# An antibody Fv against phenolic acid decarboxylase, swap by swap

The starting design was an antibody Fv that sat across several strands and adjoining loops of its target, a bacterial phenolic acid decarboxylase. All structures and binding effects described here were computed, and none was measured.

Target sequence: MLNTILGARLSWHFANGWVFEPAIVGPDIVDYTLKAGPHAGRHAIQHFYYQRVAPGVETTVWYEESGALVHITWYLETQTVHRFAALPAWLAEDMTVYKGDNQDPAFIEKIKKLISQRQDYPRHILNDEGYFKVI

Starting design: VH: QITLKESGPTLVKPTQTLTLTCTVSGFSLTNYHVHWIRQPPGKALEWLGVILARGIKFYNAAFMSRLTITKDNSKNQVVLTMNNMDPVDTATYYCARENINENALDYWGQGTLVTVSS VL: DIQMTQSPSSLSASVGDRVTITCKASQDVHHFLAWYQQKPGKAPKLLIYDASNRLTGVPDRFSGSGYGTDFTFTISSLQPEDIATYFCQQMLSPPLTFGQGTKLEIK

Backbone model:
Amino acid sequence: MLNTILGARLSWHFANGWVFEPAIVGPDIVDYTLKAGPHAGRHAIQHFYYQRVAPGVETTVWYEESGALVHITWYLETQTVHRFAALPAWLAEDMTVYKGDNQDPAFIEKIKKLISQRQDYPRHILNDEGYFKVI
Amino acid sequence: QITLKESGPTLVKPTQTLTLTCTVSGFSLTNYHVHWIRQPPGKALEWLGVILARGIKFYNAAFMSRLTITKDNSKNQVVLTMNNMDPVDTATYYCARENINENALDYWGQGTLVTVSS
Amino acid sequence: DIQMTQSPSSLSASVGDRVTITCKASQDVHHFLAWYQQKPGKAPKLLIYDASNRLTGVPDRFSGSGYGTDFTFTISSLQPEDIATYFCQQMLSPPLTFGQGTKLEIK
């Protein structure tokens, strides 16, 4: 578990210009808002699988409501992250459809429709890095 | 003794590519971020970009199409490359170290003035 | 991009005066704000980090305060060696923008 930052609010900055404000609010729970990017305003609560792979190097992995797979490697000593994410093709084509709150049932129904109607394959891969700051 | 020193040409013709090398001593490039900043004569500081300890790069969008930052950790060198130089790019160029725990540029090189003229 | 606006752009003060310089961010930068001193012909020197923390070795007449968008830098008793230009910088989000600077002179 990410004990060093448990309960802290963060600012995450990726090289593609996306900015998140996540908080690790439980041993397997991240709560985040997207502050910059095409789907800015998005809020989500996600349950992750956790592993410590070395001192100061930890991973969190989760599926999102779209079926996107997100893998974050945390380098705590340099306050950097590596992101590997596999996005459905329909999501990568128009990220603006992902603006919303995964705690909102209407938004979840919209996402379920997109999953059933749109093409998932080939997956678009984000394989990039960023830094985080503790607010 | 923590030091950074910029080296490279001081005179460049318009359209040419500028390459500057920041040589660091007294710290490891695997533990600190290094920034490039410039200052046109008599004007404000202008942030160009950063290469993070792990090699991740962030650039000022105003320069992104012609700017590259690289490093060689074993040689203690950070390299700035800027294509298509113009007289408005005349400035003193600095490299500076970011201390991650302080969120600030705690050590700066002395700077090198680069003049772009025909 | 986050714009950093400093006030004033220049000022003159007497030795012993209290000097105040402000820096306003166009967006919330939390505490990620640094202050630098730049003497003529020299590189900038870090004085204050995280809005209010004085770097080791910096005289205690220098201080900073603020959070979010409004920041203040103060010299409690101006000394002759404080002739310089002072800059703020936000350290939250690229581009890591500087204020335009405040040129400080002694009367």

Residues are numbered sequentially along each chain, without an antibody numbering scheme. In CDR-H2, heavy-chain F58 lay against target H13, F14, A15 and Y131, and heavy-chain R54 hydrogen-bonded to target Y75. In CDR-H3, heavy-chain E98 and N103 held target K133. Light-chain H30, H31 and F32 gathered around target I135, while the backbone of light-chain L92 hydrogen-bonded to target H13 and Y131.

Each trial was made from and compared with the parent sequence, meaning the best design up to that point.

## The heavy-chain contacts with target Y131, K133 and Y75

Trial 1, heavy-chain F58R, gave what was predicted to be a far worse binder. The phenylalanine had covered target H13, F14, A15 and Y131, but the arginine variant could not be placed reliably. A flexible, charged side chain was presumably a poor substitute for a flat ring on this largely aromatic patch.

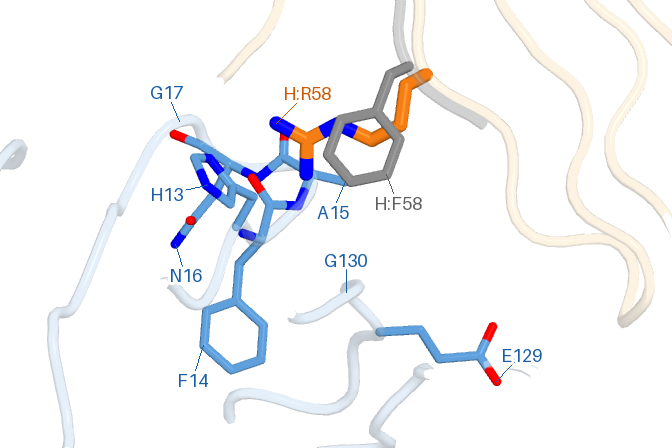
Heavy-chain F58R laid onto the earlier design's pose near target H13, F14 and A15, with the old side chain gray, the new one orange and target residues blue. In every panel, a dashed line is a polar contact in that particular model; some don't hold up in repeat predictions, and the text doesn't count them.

In trial 2, heavy-chain E98Y/light-chain H31S was set against the parent sequence, and its computed binding was far inferior. The glutamate had formed a salt bridge with target K133, and the histidine had rested on target I135. No trustworthy pose emerged. Losing the charge pair was a plausible cause, although either swap could have contributed.

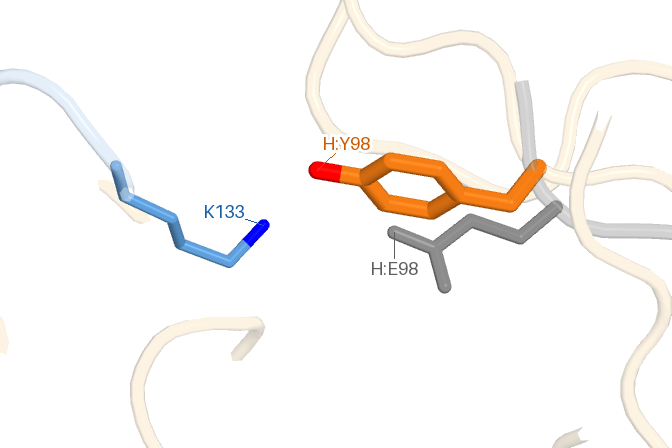
Heavy-chain E98Y beside target K133.

With heavy-chain F58W/light-chain F32D, the binder of trial 3 was expected to bind much less avidly. The tryptophan kept most of the old patch, trading target H13 for G130. The aspartate only grazed target K133 and I135, where the light-chain ring had packed. New polar contacts elsewhere did not compensate. The larger ring may have fitted poorly, or the aspartate may have shed water without finding a charged partner.

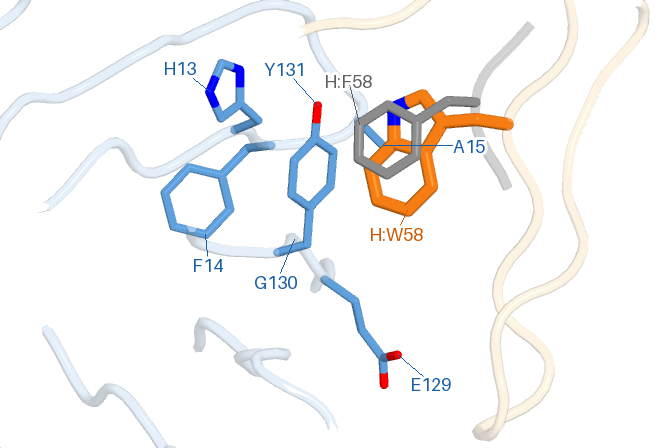
Heavy-chain F58W among target H13, F14, A15, G130 and Y131.

Trial 4 changed the binder by heavy-chain R54I alone, and a large impairment of predicted binding followed. The arginine had both hydrogen-bonded to and lain against target Y75, whereas the isoleucine met target T80. This single swap suggested that the position needed the reach and polar tip of arginine.

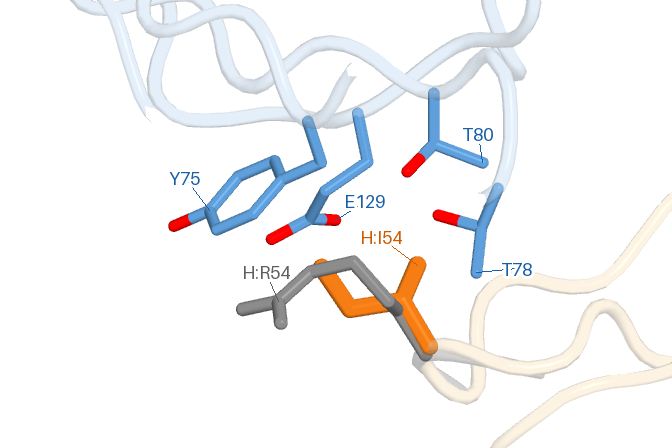
Heavy-chain R54I with target Y75, T78, T80 and E129.

## CDR-L3 and CDR-H2 along the target strands

The complex bearing light-chain L96I, in trial 5, was predicted to be about as tight as that of the parent sequence. Neither side chain touched the target consistently, so moving the branch point probably mattered little. The swap was not kept.

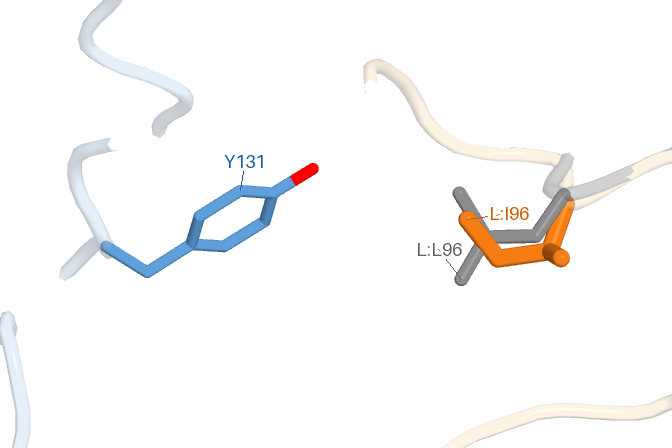
Light-chain L96I near target Y131.

Trial 6, light-chain M91Q/S93L, was modelled as a worse binder. The glutamine, like the methionine, only brushed target K133, while the leucine settled against target H13, which the serine had scarcely reached. However, the hydrogen bond from the light-chain L92 backbone to target H13 disappeared, as did that from heavy-chain R54 to target Y75. The added packing may have shifted the interface at the expense of these bonds.

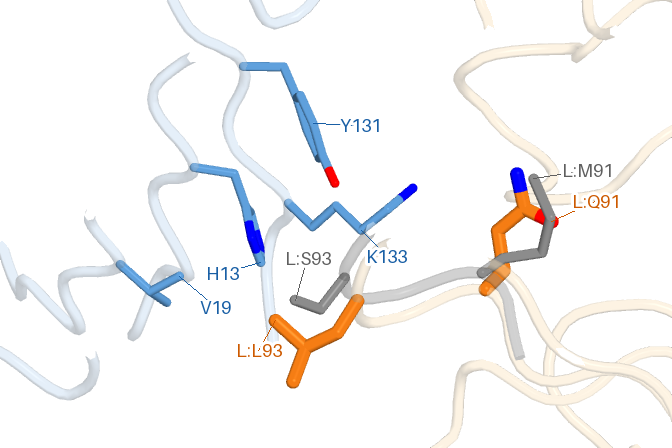
Light-chain M91Q/S93L with target H13, V19, Y131 and K133.

Compared with the parent sequence, heavy-chain R54V/light-chain S93T showed inferior predicted binding in trial 7. The valine lay against target T78 and T80 and gave up Y75. The threonine packed against target H13, and light-chain H30 gained a hydrogen bond to target E21. As in trial 4, a branched hydrophobic residue apparently could not stand in for the arginine.

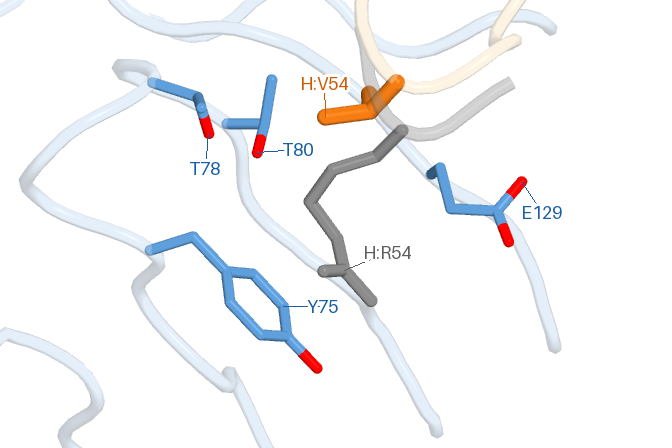
Heavy-chain R54V with target Y75, T78, T80 and E129.

In trial 8, the binder with heavy-chain F58M/light-chain L96W was expected to bind less avidly. The methionine retained target Y131 but let go of H13, F14 and A15, while the tryptophan newly reached Y131. Extra contact with that tyrosine seemingly did not repay the loss of the broader patch.

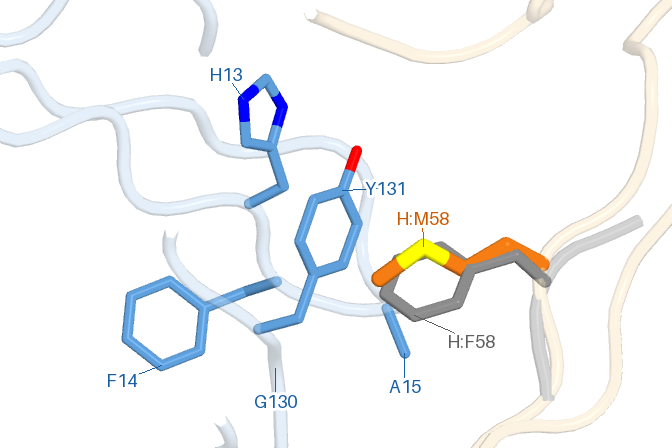
Heavy-chain F58M facing target H13, F14, A15 and Y131.

Trial 9 introduced heavy-chain K57I/light-chain L92Q, with no net effect on computed binding. The lysine had only skimmed target A15, and the isoleucine made no lasting contact. The glutamine kept the backbone hydrogen bond to target H13 and added a hydrogen bond to target S11, but lost the leucine's packing on H13 and its backbone bond to target Y131. Gains and losses may have cancelled, and neither swap was retained.

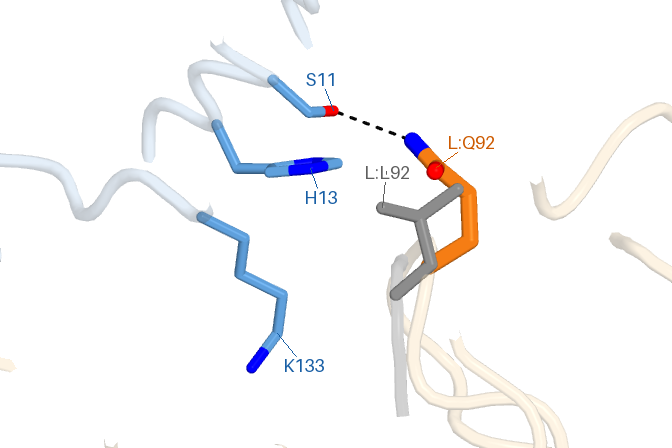
Light-chain L92Q with target S11, H13 and K133.

The complex bearing heavy-chain R54N/I56R, in trial 10, was predicted to be far looser. The original residues had engaged target Y75, T80 and E129, and the variant had no dependable pose. An arginine two positions along apparently did not replace the one removed, although the damage could not be divided between the swaps.

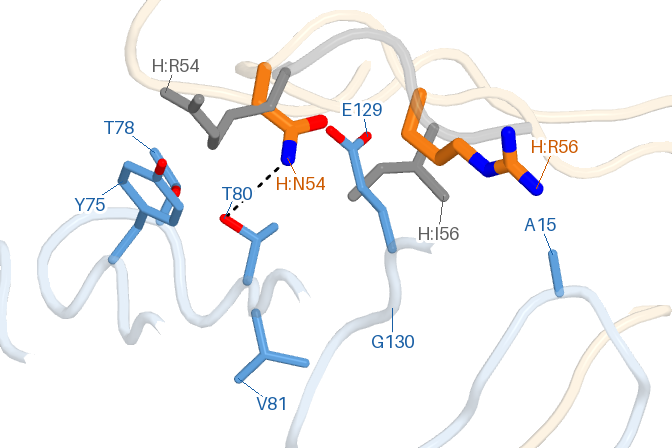
Heavy-chain R54N/I56R near target Y75, T78, T80 and E129.

## Around target K133 and Y75, and out to CDR-L2

Trial 11, light-chain F32L, gave a binder predicted to be better. The phenylalanine had leaned on target K133 and I135, and the leucine kept only K133. Elsewhere, heavy-chain R54 gained a salt bridge with target E129. The local contacts did not explain the gain, though a smaller hydrophobic residue may have let the Fv settle differently. This variant became the parent sequence.

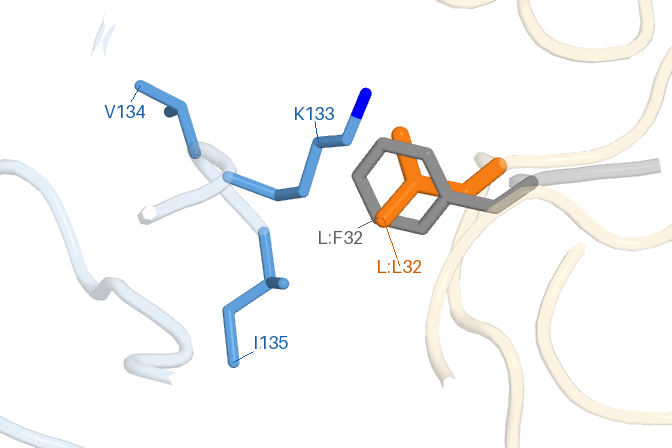
Light-chain F32L beside target K133, V134 and I135.

Trial 12 set heavy-chain R54I/E98Y against the new parent sequence, and its modelled binding was far inferior. The swaps removed the arginine that had engaged target Y75 and E129, along with the glutamate paired with target K133. The variant could not be positioned with confidence. Since R54I had already been costly alone, the share due to E98Y remained uncertain.

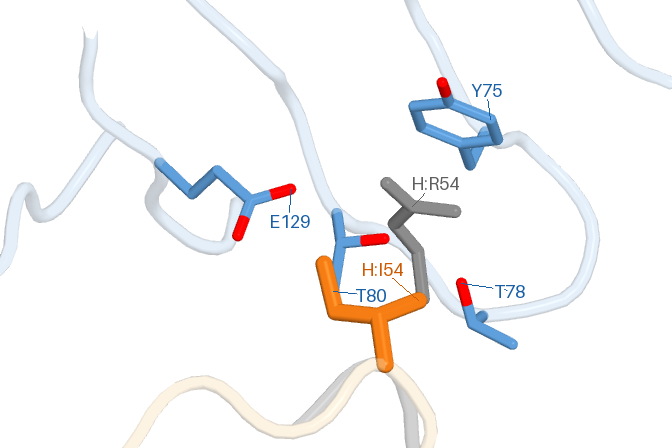
Heavy-chain R54I laid onto the earlier design's pose, with target Y75, T78, T80 and E129.

With light-chain L55H, the binder of trial 13 was expected to bind about as avidly as the parent sequence. Neither residue at this CDR-L2 position made steady contact with the target, which probably explained the indifference. The leucine stayed.

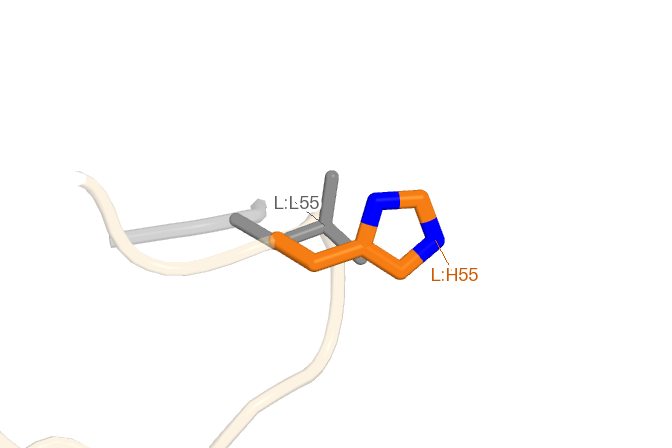
Light-chain L55H, with no target residue close enough to be drawn.

In trial 14 the binder was changed by heavy-chain R54K/I100R, and predicted binding was greatly impaired. The lysine still lay against target Y75 but made neither the hydrogen bond to it nor the salt bridge with target E129. The new arginine kept target T78, left Q79 and bonded to the backbone of E77. Positive charge alone may have been insufficient at heavy-chain position 54, since lysine lacks arginine's broad fan of hydrogen-bond donors. The bulky CDR-H3 swap could also have been responsible.

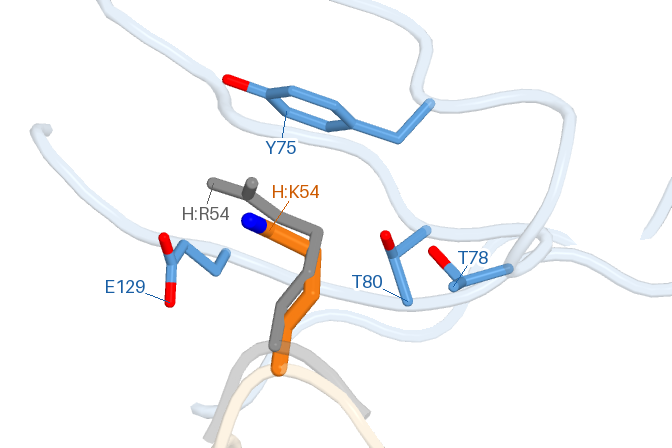
Heavy-chain R54K with target Y75, T78, T80 and E129.

## The target loop at E77 and T78

The complex bearing heavy-chain N31K/I100V, in trial 15, was predicted to be tighter. The valine preserved the isoleucine's contacts with target T78 and Q79. The lysine came just within reach of target E77 and T78, whereas the asparagine had had no steady partner, and heavy-chain H33 now rested on T78. Attraction to the acidic E77 or a closer fit around the smaller valine could have helped. Both swaps were carried forward.

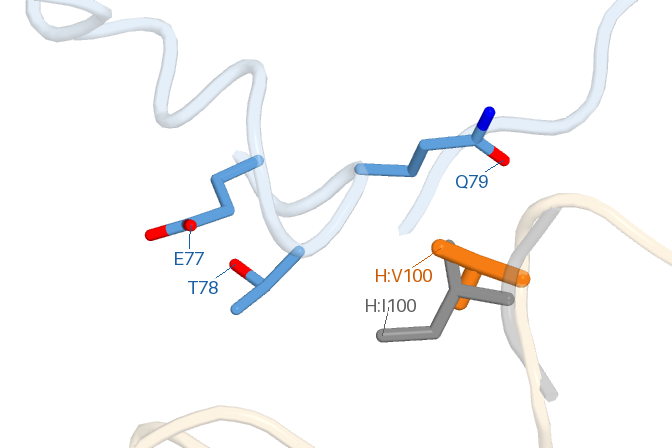
Heavy-chain I100V against target E77, T78 and Q79.

## The strand surface at target E129, Y131 and H13

Trial 16, heavy-chain I56A/light-chain L96F, was computed to be a better binder. The alanine still touched target E129, as the isoleucine had, and added a backbone hydrogen bond to it. The phenylalanine packed against target Y131, which the leucine had only grazed. Trimming one side chain may have let the backbone approach while enlarging the other filled a gap. Neither swap was tested alone, and both entered the parent sequence.

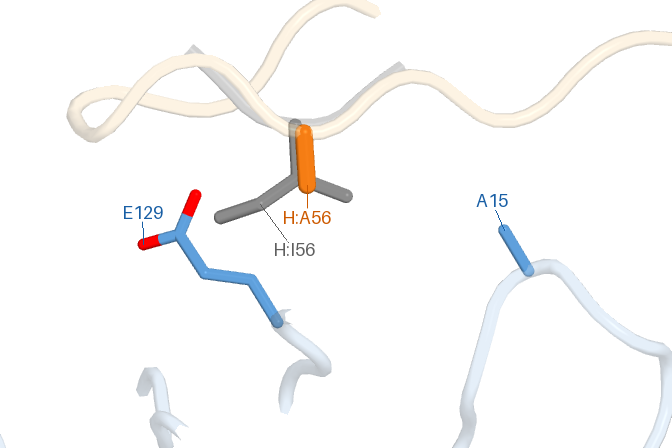
Heavy-chain I56A with target A15 and E129.

In trial 17, light-chain S93E was indistinguishable from the parent sequence in predicted binding. The serine had lightly touched target H13 and Y131. The glutamate lay against H13 but formed no salt bridge or hydrogen bond, which perhaps explained the lack of benefit. The serine was kept.

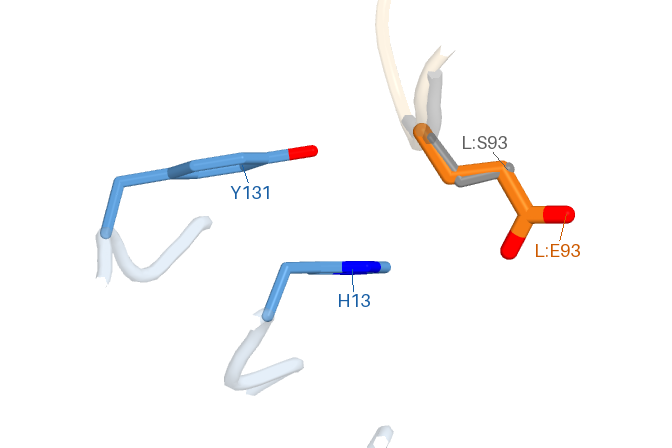
Light-chain S93E beside target H13 and Y131.

## The interface as a whole

The best design overall came from trial 16. It carried heavy-chain N31K/I56A/I100V and light-chain F32L/L96F, and was predicted to bind far better than the starting design.

Final design: VH: QITLKESGPTLVKPTQTLTLTCTVSGFSLTKYHVHWIRQPPGKALEWLGVILARGAKFYNAAFMSRLTITKDNSKNQVVLTMNNMDPVDTATYYCARENVNENALDYWGQGTLVTVSS VL: DIQMTQSPSSLSASVGDRVTITCKASQDVHHLLAWYQQKPGKAPKLLIYDASNRLTGVPDRFSGSGYGTDFTFTISSLQPEDIATYFCQQMLSPPFTFGQGTKLEIK

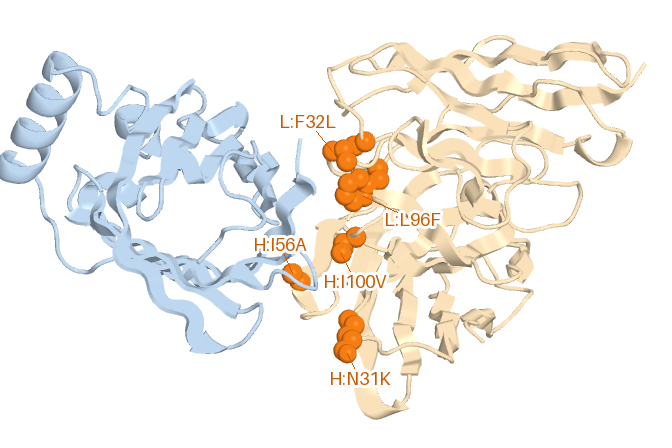
The whole final complex, with the target pale blue, the binder pale orange and the side chains that differ from the start as orange spheres.

This interface was modelled with confidence. In it, heavy-chain K31 formed a salt bridge with target E77, and heavy-chain H33 hydrogen-bonded to the backbone of target T78. Heavy-chain R54 held target Y75, without the salt bridge to E129 seen in some earlier models.

The predictions favored a heavy chain with arginine at 54 for target Y75, phenylalanine at 58 for the patch around target F14 and Y131, and glutamate at 98 for target K133, though the evidence for that glutamate came only from paired swaps. On the light chain, they favored leucine over phenylalanine at 32. They also favored two pairs: heavy-chain lysine at 31 with valine at 100 near target E77 and T78, and heavy-chain alanine at 56 with light-chain phenylalanine at 96 against target E129 and Y131.

The predictions argued against replacing heavy-chain R54, F58 or E98 and, less certainly, against aspartate at light-chain 32. Extra packing on target H13 from light-chain 93 never accompanied a predicted gain, and single swaps that stayed out of contact with the target made little difference.